# Reading an antibody interface with a HicB-like antitoxin domain protein

The target is a HicB-like antitoxin domain-containing protein from Candidatus Magnetobacterium casensis.

Target sequence, possibly one domain of the protein: MLLLKILAKQGIIAESRDYKVLMKLDGGEMREVILYPGEDGYWVVECPSLPGCVSQGKTKKEAIKNIKEAISCYIHALEEDNLPVPKEKFEVSVVVI

The site centres on a helix that offers Ala70, Cys73, Tyr74, Ala77 and Leu78 for packing, followed by the acidic Glu80 and Asp81. Nearby lie a loop at Pro51 and Gly52, a strand from Val54 to Gln56, and Leu2 and Lys5 of the N-terminal helix.

The binder is an antibody Fv whose heavy chain (HC) and light chain (LC) are each numbered sequentially.

Starting design: VH: EVQLVESGGGLVKPGGSLKLSCAASGFTFDYYFMSWVRQTPEKRLELVAHIDAVSGSTYYPDTVKGRFTISRDNAKNTLYLQMSSLKSEDTAMYYCTRNLVGHIVFVYWGQGTTLTVSS VL: DIVMTQSHKFMSTSVGDRVSITCKASQDIGNYLAWYQQRPGQSPKLLIYSASTRNTGVPDRFTGSGSGTDFTFTISSVQAEDLAVYYCQQDYGGTATFGGGTKLEIK

Structure prediction before any mutation:
Amino acid sequence: MLLLKILAKQGIIAESRDYKVLMKLDGGEMREVILYPGEDGYWVVECPSLPGCVSQGKTKKEAIKNIKEAISCYIHALEEDNLPVPKEKFEVSVVVI
Amino acid sequence: EVQLVESGGGLVKPGGSLKLSCAASGFTFDYYFMSWVRQTPEKRLELVAHIDAVSGSTYYPDTVKGRFTISRDNAKNTLYLQMSSLKSEDTAMYYCTRNLVGHIVFVYWGQGTTLTVSS
Amino acid sequence: DIVMTQSHKFMSTSVGDRVSITCKASQDIGNYLAWYQQRPGQSPKLLIYSASTRNTGVPDRFTGSGSGTDFTFTISSVQAEDLAVYYCQQDYGGTATFGGGTKLEIK
């Protein structure tokens, strides 16, 4: 499971409160992100379809704003380097363990 | 063409401080994670620091954590490494690098600048 | 920390030979493995990332394979310009560590 692998790397034991959010980008493209509490009271947000695209914020709203900017920069960098932009496959699942 | 040009290396006594700079050109600097990688006289390569493109989040290995600070000025297309409490073990060639998107993998490397820490 | 071990510090080969350089990780790192070439007097150059993906402009004779803990870098037909030190590097879990390097000498 991609979510479990990410959380295990960060030393977080996954519980039922981890959330999937569907984000609409400027230009209408949709991307799934996962939003969960991190250390020190911050919210961590990741875009699984773009490996390594992670951000955070003090609030959920701030974290979502920050990941939207991070996704935009990620895609622009790939395009500038003439690298393929991974497609969103809508394969993210949240499971209770 | 992507170019990374390091400067600011030199000879420093133990306990001293030095700031390295890296002038970047040929790409949209704001989009990319940037890193400092050093090569010791024994030819070992070590990641020294990296910095996120958007959030400015940083990473340091334990060997330099608390002594080194990576920073960037996106308006000037410049990457910095502030080094303090320098030790002889910090003697190396310091490279400015641009990361591969989504990886801590170093696609473009400058020519390097040498730091020597010696009494 | 994840220790990357290249068991051979030196290897000697001839032009036209096939040569393989190995790299072992101290834990499972999936495919988060890169290979670099450093020719004498030059900066390192990325050849392979994600264990087997060639960077742009890297010749077909350079290949990477493996996953988990055991990785191999192969030059299918060595050329004179392949005289260099080759480094592996893991980028698992937001960290990066390098192997000690393998110097390829051309007879």

All structures here are computed, so every effect on binding is a prediction rather than a measurement. Each candidate is built on and compared with the baseline, the best design so far.

## HC Asp52 to Ser

HC Asp52, in CDR-H2, only grazes target Val54. Is binding increased, decreased or unchanged with Ser?

Prediction: Decreased, and the baseline stays. The candidate has no reliable pose, and so faint an original contact does not explain the loss.

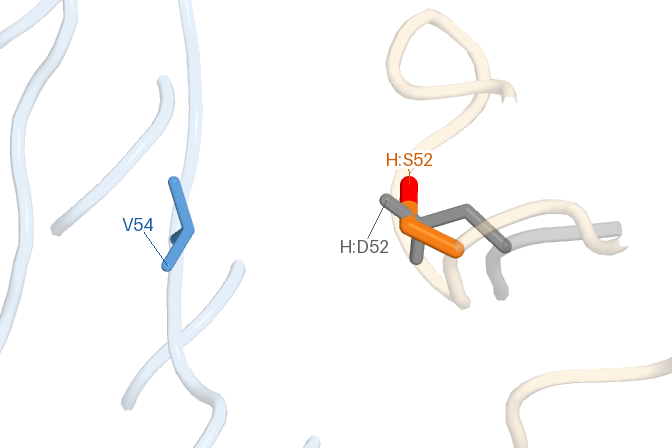
HC Asp52 to Ser beside target Val54, with the old side chain gray, the new one orange and target residues blue. The close-ups each come from a single predicted structure, whose polar contacts are dashed; some don't hold up in repeat predictions, and the text doesn't count them.

## HC Thr28 to Arg and LC Tyr32 to Phe

HC Thr28, in CDR-H1, hydrogen-bonds to target Glu80 through both backbone and side chain. LC Tyr32, in CDR-L1, brushes target Lys5. What is the likely effect of Arg and Phe, respectively?

Prediction: Likely a large loss in binding, so neither is kept. No dependable pose emerges. Arg might seem a natural partner for glutamate, but it probably cannot reproduce threonine's short hydrogen bond. The LC replacement may also contribute.

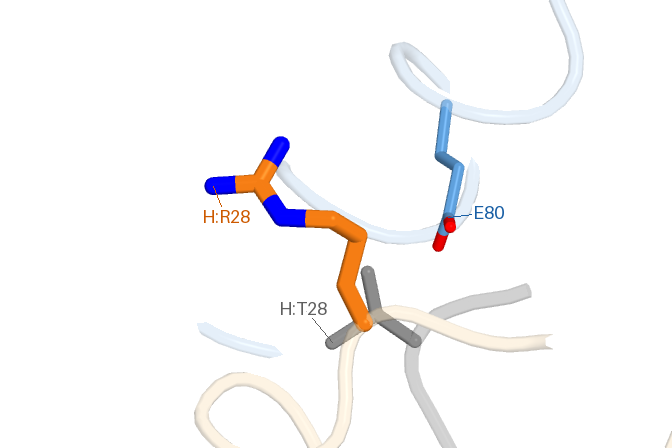
HC Thr28 to Arg, with target Glu80.

## HC Thr28 to Met

Now HC Thr28, with its hydrogen bonds to target Glu80, changes alone. Does Met make the binder stickier?

Prediction: No, far less sticky, and Thr stays. The binder's placement becomes uncertain. Met has no hydroxyl to offer the carboxylate, which suggests that this small polar contact matters.

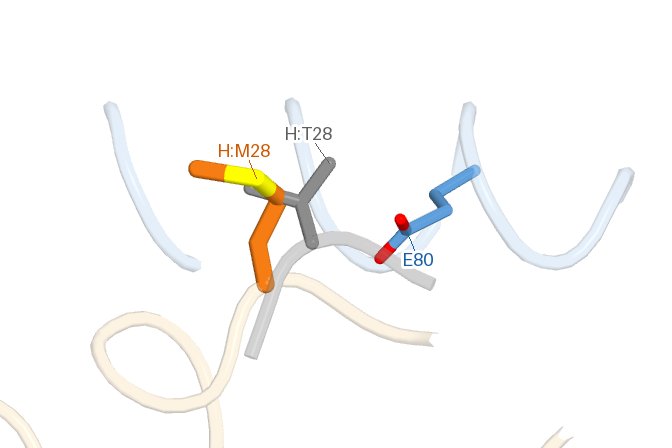
HC Thr28 to Met, with target Glu80.

## HC Ser57 to Leu and HC Val101 to Thr

HC Ser57, in CDR-H2, just reaches target Gln56, while HC Val101, in CDR-H3, rests against target Tyr74, Ala77 and Leu78. Do Leu57 and Thr101 make a better, worse or equivalent binder?

Prediction: A better binder, and both enter the baseline. HC Leu57 now lies against target Gln56, and HC Thr101, similar in shape to valine, keeps the same helix partners. Leucine's greater reach is a plausible cause, but the two effects cannot be separated.

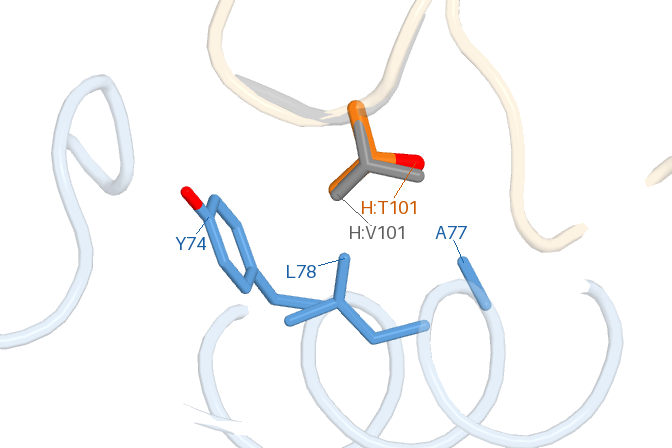
HC Val101 to Thr, with target Tyr74, Ala77 and Leu78.

## HC Asp30 to Arg and HC Phe33 to Asn

Neither HC Asp30 nor HC Phe33, both in CDR-H1, holds a steady contact with the target. With Arg and Asn in their places, is binding increased, decreased or unchanged?

Prediction: Increased, and both are carried forward. HC Arg30 grazes target Cys73 and HC Asn33 finds no lasting partner, so contacts explain little. Trading a negative charge for a positive one may suit the acidic helix, though either replacement could be responsible.

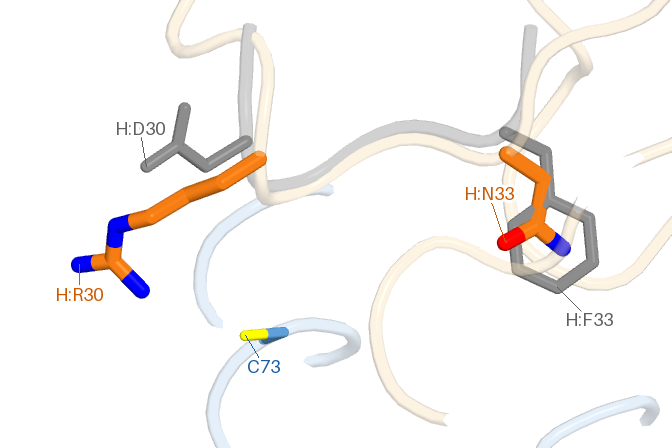
HC Asp30 to Arg and HC Phe33 to Asn, with target Cys73.

## HC Thr101 to His and HC Gly102 to Ser

In CDR-H3, HC Thr101 sits against target Tyr74, Ala77 and Leu78, and HC Gly102 skims target Pro51, Gly52 and Tyr74. What is the likely effect of His101 with Ser102?

Prediction: Likely a large loss in binding, leaving the baseline as it is. Modelling gives no trustworthy pose. Both residues grow, so crowding near target Tyr74 is a reasonable guess.

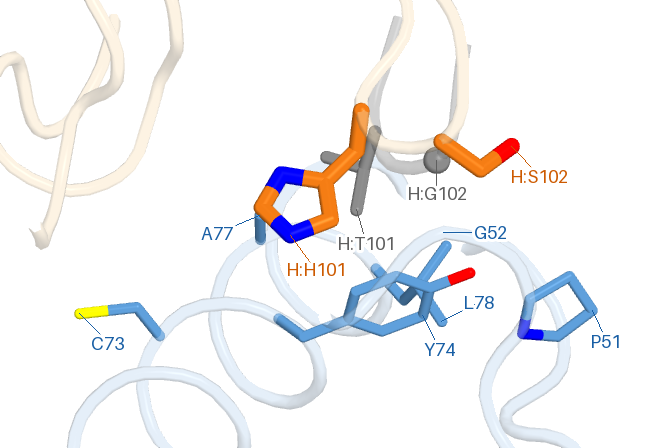
HC Thr101 to His and HC Gly102 to Ser, with target Pro51, Gly52, Cys73, Tyr74, Ala77 and Leu78.

## HC Tyr32 to Asp and HC Gly102 to Ser

HC Tyr32, in CDR-H1, lies against target Ala77, Glu80 and Asp81, hydrogen-bonding to the alanine's backbone and to both acids. HC Gly102 lightly meets target Pro51, Gly52 and Tyr74. Do Asp32 and Ser102 make the binder stickier?

Prediction: No, far less sticky, and both are dropped. No clear binding arrangement appears. Asp may be repelled by the acidic pair, but HC Ser102 also featured in the previous loss and could be at fault.

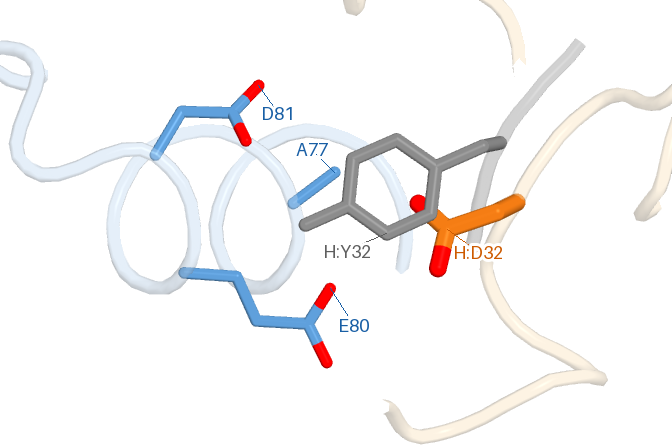
HC Tyr32 to Asp, with target Ala77, Glu80 and Asp81.

## LC Gly93 to Leu

LC Gly93, in CDR-L3, has no consistent target partner. Does Leu give a better, worse or equivalent binder?

Prediction: Equivalent, so the baseline keeps Gly. LC Leu93 does settle against target Lys5, but contact with a flexible lysine away from the central helix may be worth little.

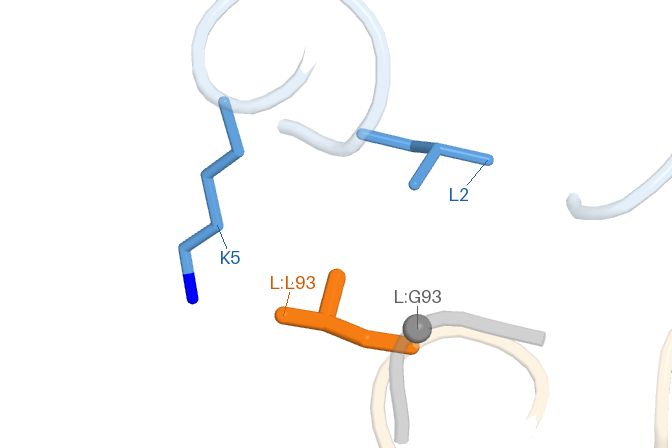
LC Gly93 to Leu, with target Leu2 and Lys5.

## HC Tyr31 to Gly and HC Leu100 to Thr

HC Tyr31, in CDR-H1, covers target Cys73, His76 and Ala77, while HC Leu100, in CDR-H3, brushes target Leu83. Is binding increased, decreased or unchanged with Gly31 and Thr100?

Prediction: Greatly decreased, and neither is kept. The new contacts are uncertain. Removing an aromatic ring probably costs packing along the helix, although the CDR-H3 replacement may share the blame.

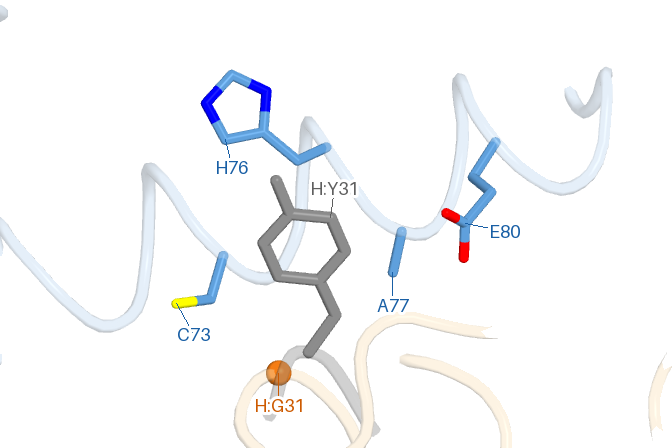
HC Tyr31 to Gly, laid onto the earlier design's pose, with target Cys73, His76, Ala77 and Glu80.

## HC Leu57 to Ser and HC Gly102 to Ile

HC Leu57 leans on target Gln56, and HC Gly102 skims target Pro51, Gly52 and Tyr74. What is the likely effect of restoring Ser57 while introducing Ile102?

Prediction: Likely a large loss in binding, so the baseline stands. The candidate finds no convincing pose. It presumably gives up leucine's packing while forcing a branched side chain into a space suited to glycine.

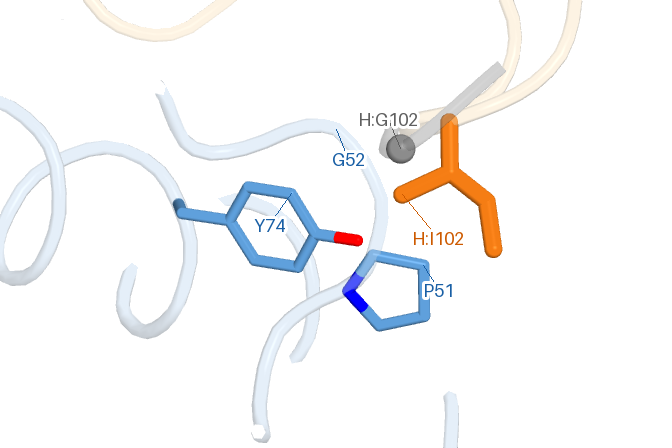
HC Gly102 to Ile, with target Pro51, Gly52 and Tyr74.

## HC Thr28 to Lys

HC Thr28 still hydrogen-bonds to target Glu80. Does a positively charged Lys make the binder stickier?

Prediction: No, less sticky, and Thr remains. HC Lys28 loses the hydrogen bonds and hardly reaches Glu80. HC Tyr31 also leaves target Ala77, and HC Tyr32 loses its bond and packing with target Asp81. Alongside Arg and Met, this suggests that a short hydrogen-bonding residue seats CDR-H1 better than a long one, charged or not.

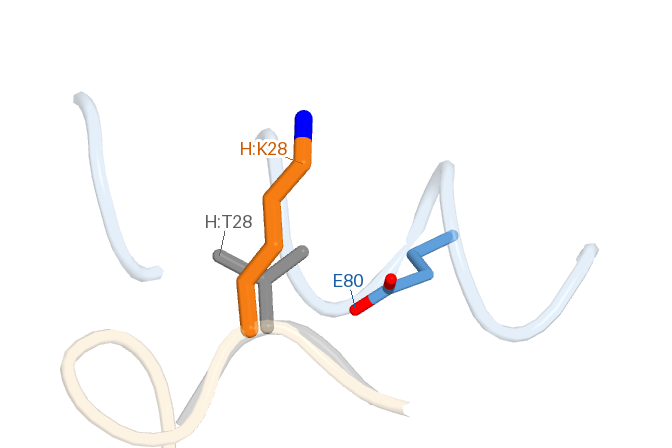
HC Thr28 to Lys, with target Glu80.

## HC Tyr32 to Asn

HC Tyr32 both packs and hydrogen-bonds with target Ala77, Glu80 and Asp81. Does Asn leave a better, worse or equivalent binder?

Prediction: Equivalent, and the baseline keeps Tyr. HC Asn32 only grazes target Ala77 and Glu80, so the contacts do not explain this tolerance. Since the ring appears dispensable, the earlier loss with Asp more likely reflects its charge, the accompanying HC Ser102, or both.

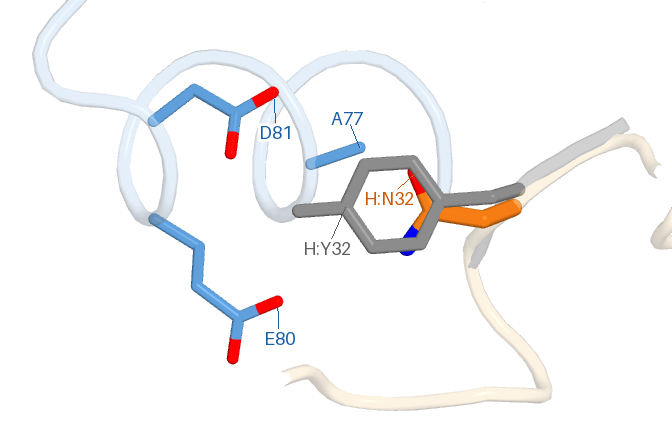
HC Tyr32 to Asn, with target Ala77, Glu80 and Asp81.

## HC Ser55 to Gly

HC Ser55, in CDR-H2, rests against the target's own Ser55. Is binding increased, decreased or unchanged when Gly removes its side chain?

Prediction: Increased, and Gly joins the baseline. It makes no steady contact itself, but HC Leu57 gains target Val54, and HC Ala53 takes over target Cys73 from HC Tyr31 and HC Val54. Glycine's small size and backbone freedom may let the loop settle more favorably.

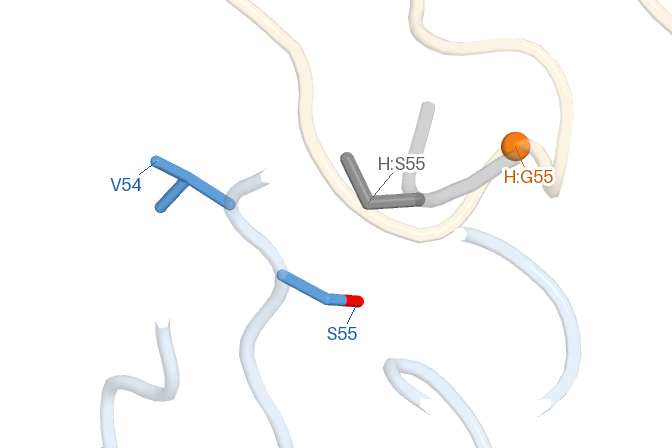
HC Ser55 to Gly, with target Val54 and Ser55.

## HC Gly102 to Val and LC Gly93 to Val

HC Gly102 brushes target Pro51, Gly52 and Tyr74, and LC Gly93 now just reaches target Leu2. What is the likely effect of Val at both?

Prediction: Likely a large loss in binding, and both glycines stay. HC Val102 grazes only target Pro51 and Tyr74, LC Val93 has no steady partner, and HC Tyr32 loses its bond to the target Ala77 backbone. Because LC position 93 tolerates Leu in an earlier baseline, suspicion falls mainly on HC Val102.

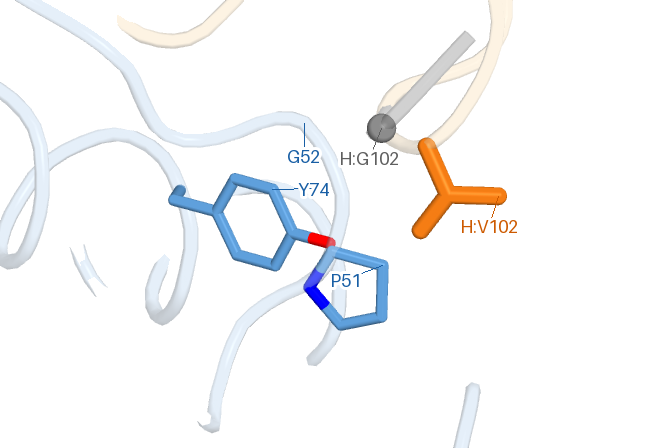
HC Gly102 to Val, with target Pro51, Gly52 and Tyr74.

## HC Gly56 to Gln and HC Arg98 to Tyr

HC Gly56, in CDR-H2, makes a backbone hydrogen bond to target Gln56, and HC Arg98, in CDR-H3, forms a salt bridge with target Asp81. Do Gln and Tyr, respectively, make the binder stickier?

Prediction: No, about equally sticky, so neither is adopted. HC Gln56 keeps the backbone bond and adds packing and a hydrogen bond with target Asn66, while HC Tyr31 regains target Cys73. HC Tyr98 holds no steady contact, so the lost salt bridge may offset those gains.

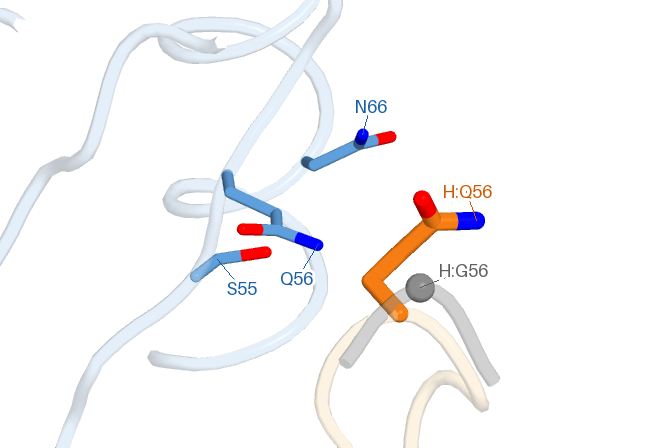
HC Gly56 to Gln, with target Ser55, Gln56 and Asn66.

## HC Val54 to Leu and HC Gly102 to His

HC Val54, in CDR-H2, sits against target Glu69 and Ala70, and HC Gly102 skims target Pro51, Gly52 and Tyr74. Do Leu54 and His102 give a better, worse or equivalent binder?

Prediction: A far worse binder, and the baseline holds. HC Leu54 keeps the same partners and HC His102 presses against target Pro51 and Tyr74, but HC Ala53 loses target Cys73. Extra bulk at either position may disturb the fit even while adding contact.

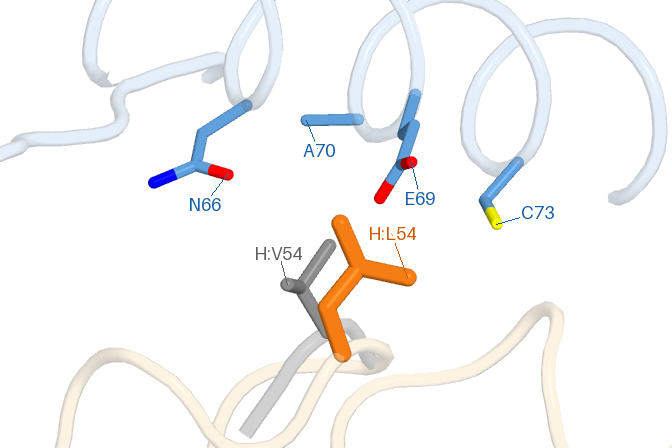
HC Val54 to Leu, with the old binder laid onto the new pose beside target Asn66, Glu69, Ala70 and Cys73.

## What does this target want from a binder?

The best design carries HC Asp30 to Arg, Phe33 to Asn, Ser55 to Gly, Ser57 to Leu and Val101 to Thr. It is predicted to bind far better than the start, with a confidently modelled interface.

Final design: VH: EVQLVESGGGLVKPGGSLKLSCAASGFTFRYYNMSWVRQTPEKRLELVAHIDAVGGLTYYPDTVKGRFTISRDNAKNTLYLQMSSLKSEDTAMYYCTRNLTGHIVFVYWGQGTTLTVSS VL: DIVMTQSHKFMSTSVGDRVSITCKASQDIGNYLAWYQQRPGQSPKLLIYSASTRNTGVPDRFTGSGSGTDFTFTISSVQAEDLAVYYCQQDYGGTATFGGGTKLEIK

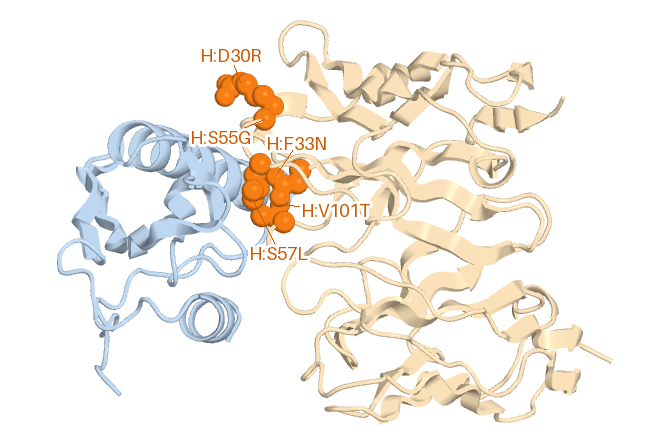
The whole final complex, with the target pale blue, the binder pale orange and side chains that differ from the start as orange spheres.

The predictions favor an interface carried by the heavy chain, with LC Tyr92 adding contact at target Lys5. At the helix's acidic end, they favor a short hydrogen-bonding residue, HC Thr28, opposite target Glu80. HC Tyr32 and Arg98 also engage this end but appear more replaceable. Along the helix, they favor aromatic HC Tyr31 and compact HC Ala53, Val54 and Thr101. By the strand, they favor flexible HC Gly55, a backbone hydrogen bond from HC position 56 and nonpolar HC Leu57. The gains from HC Leu57 with Thr101, and HC Arg30 with Asn33, are supported only as pairs.

The predictions disfavor long side chains at HC position 28 and, less certainly, an acid at HC position 32 or removal of the HC Tyr31 ring. They also favor leaving HC Gly102 alone: it never changes in isolation, but every candidate that gives it a side chain is predicted to bind far worse.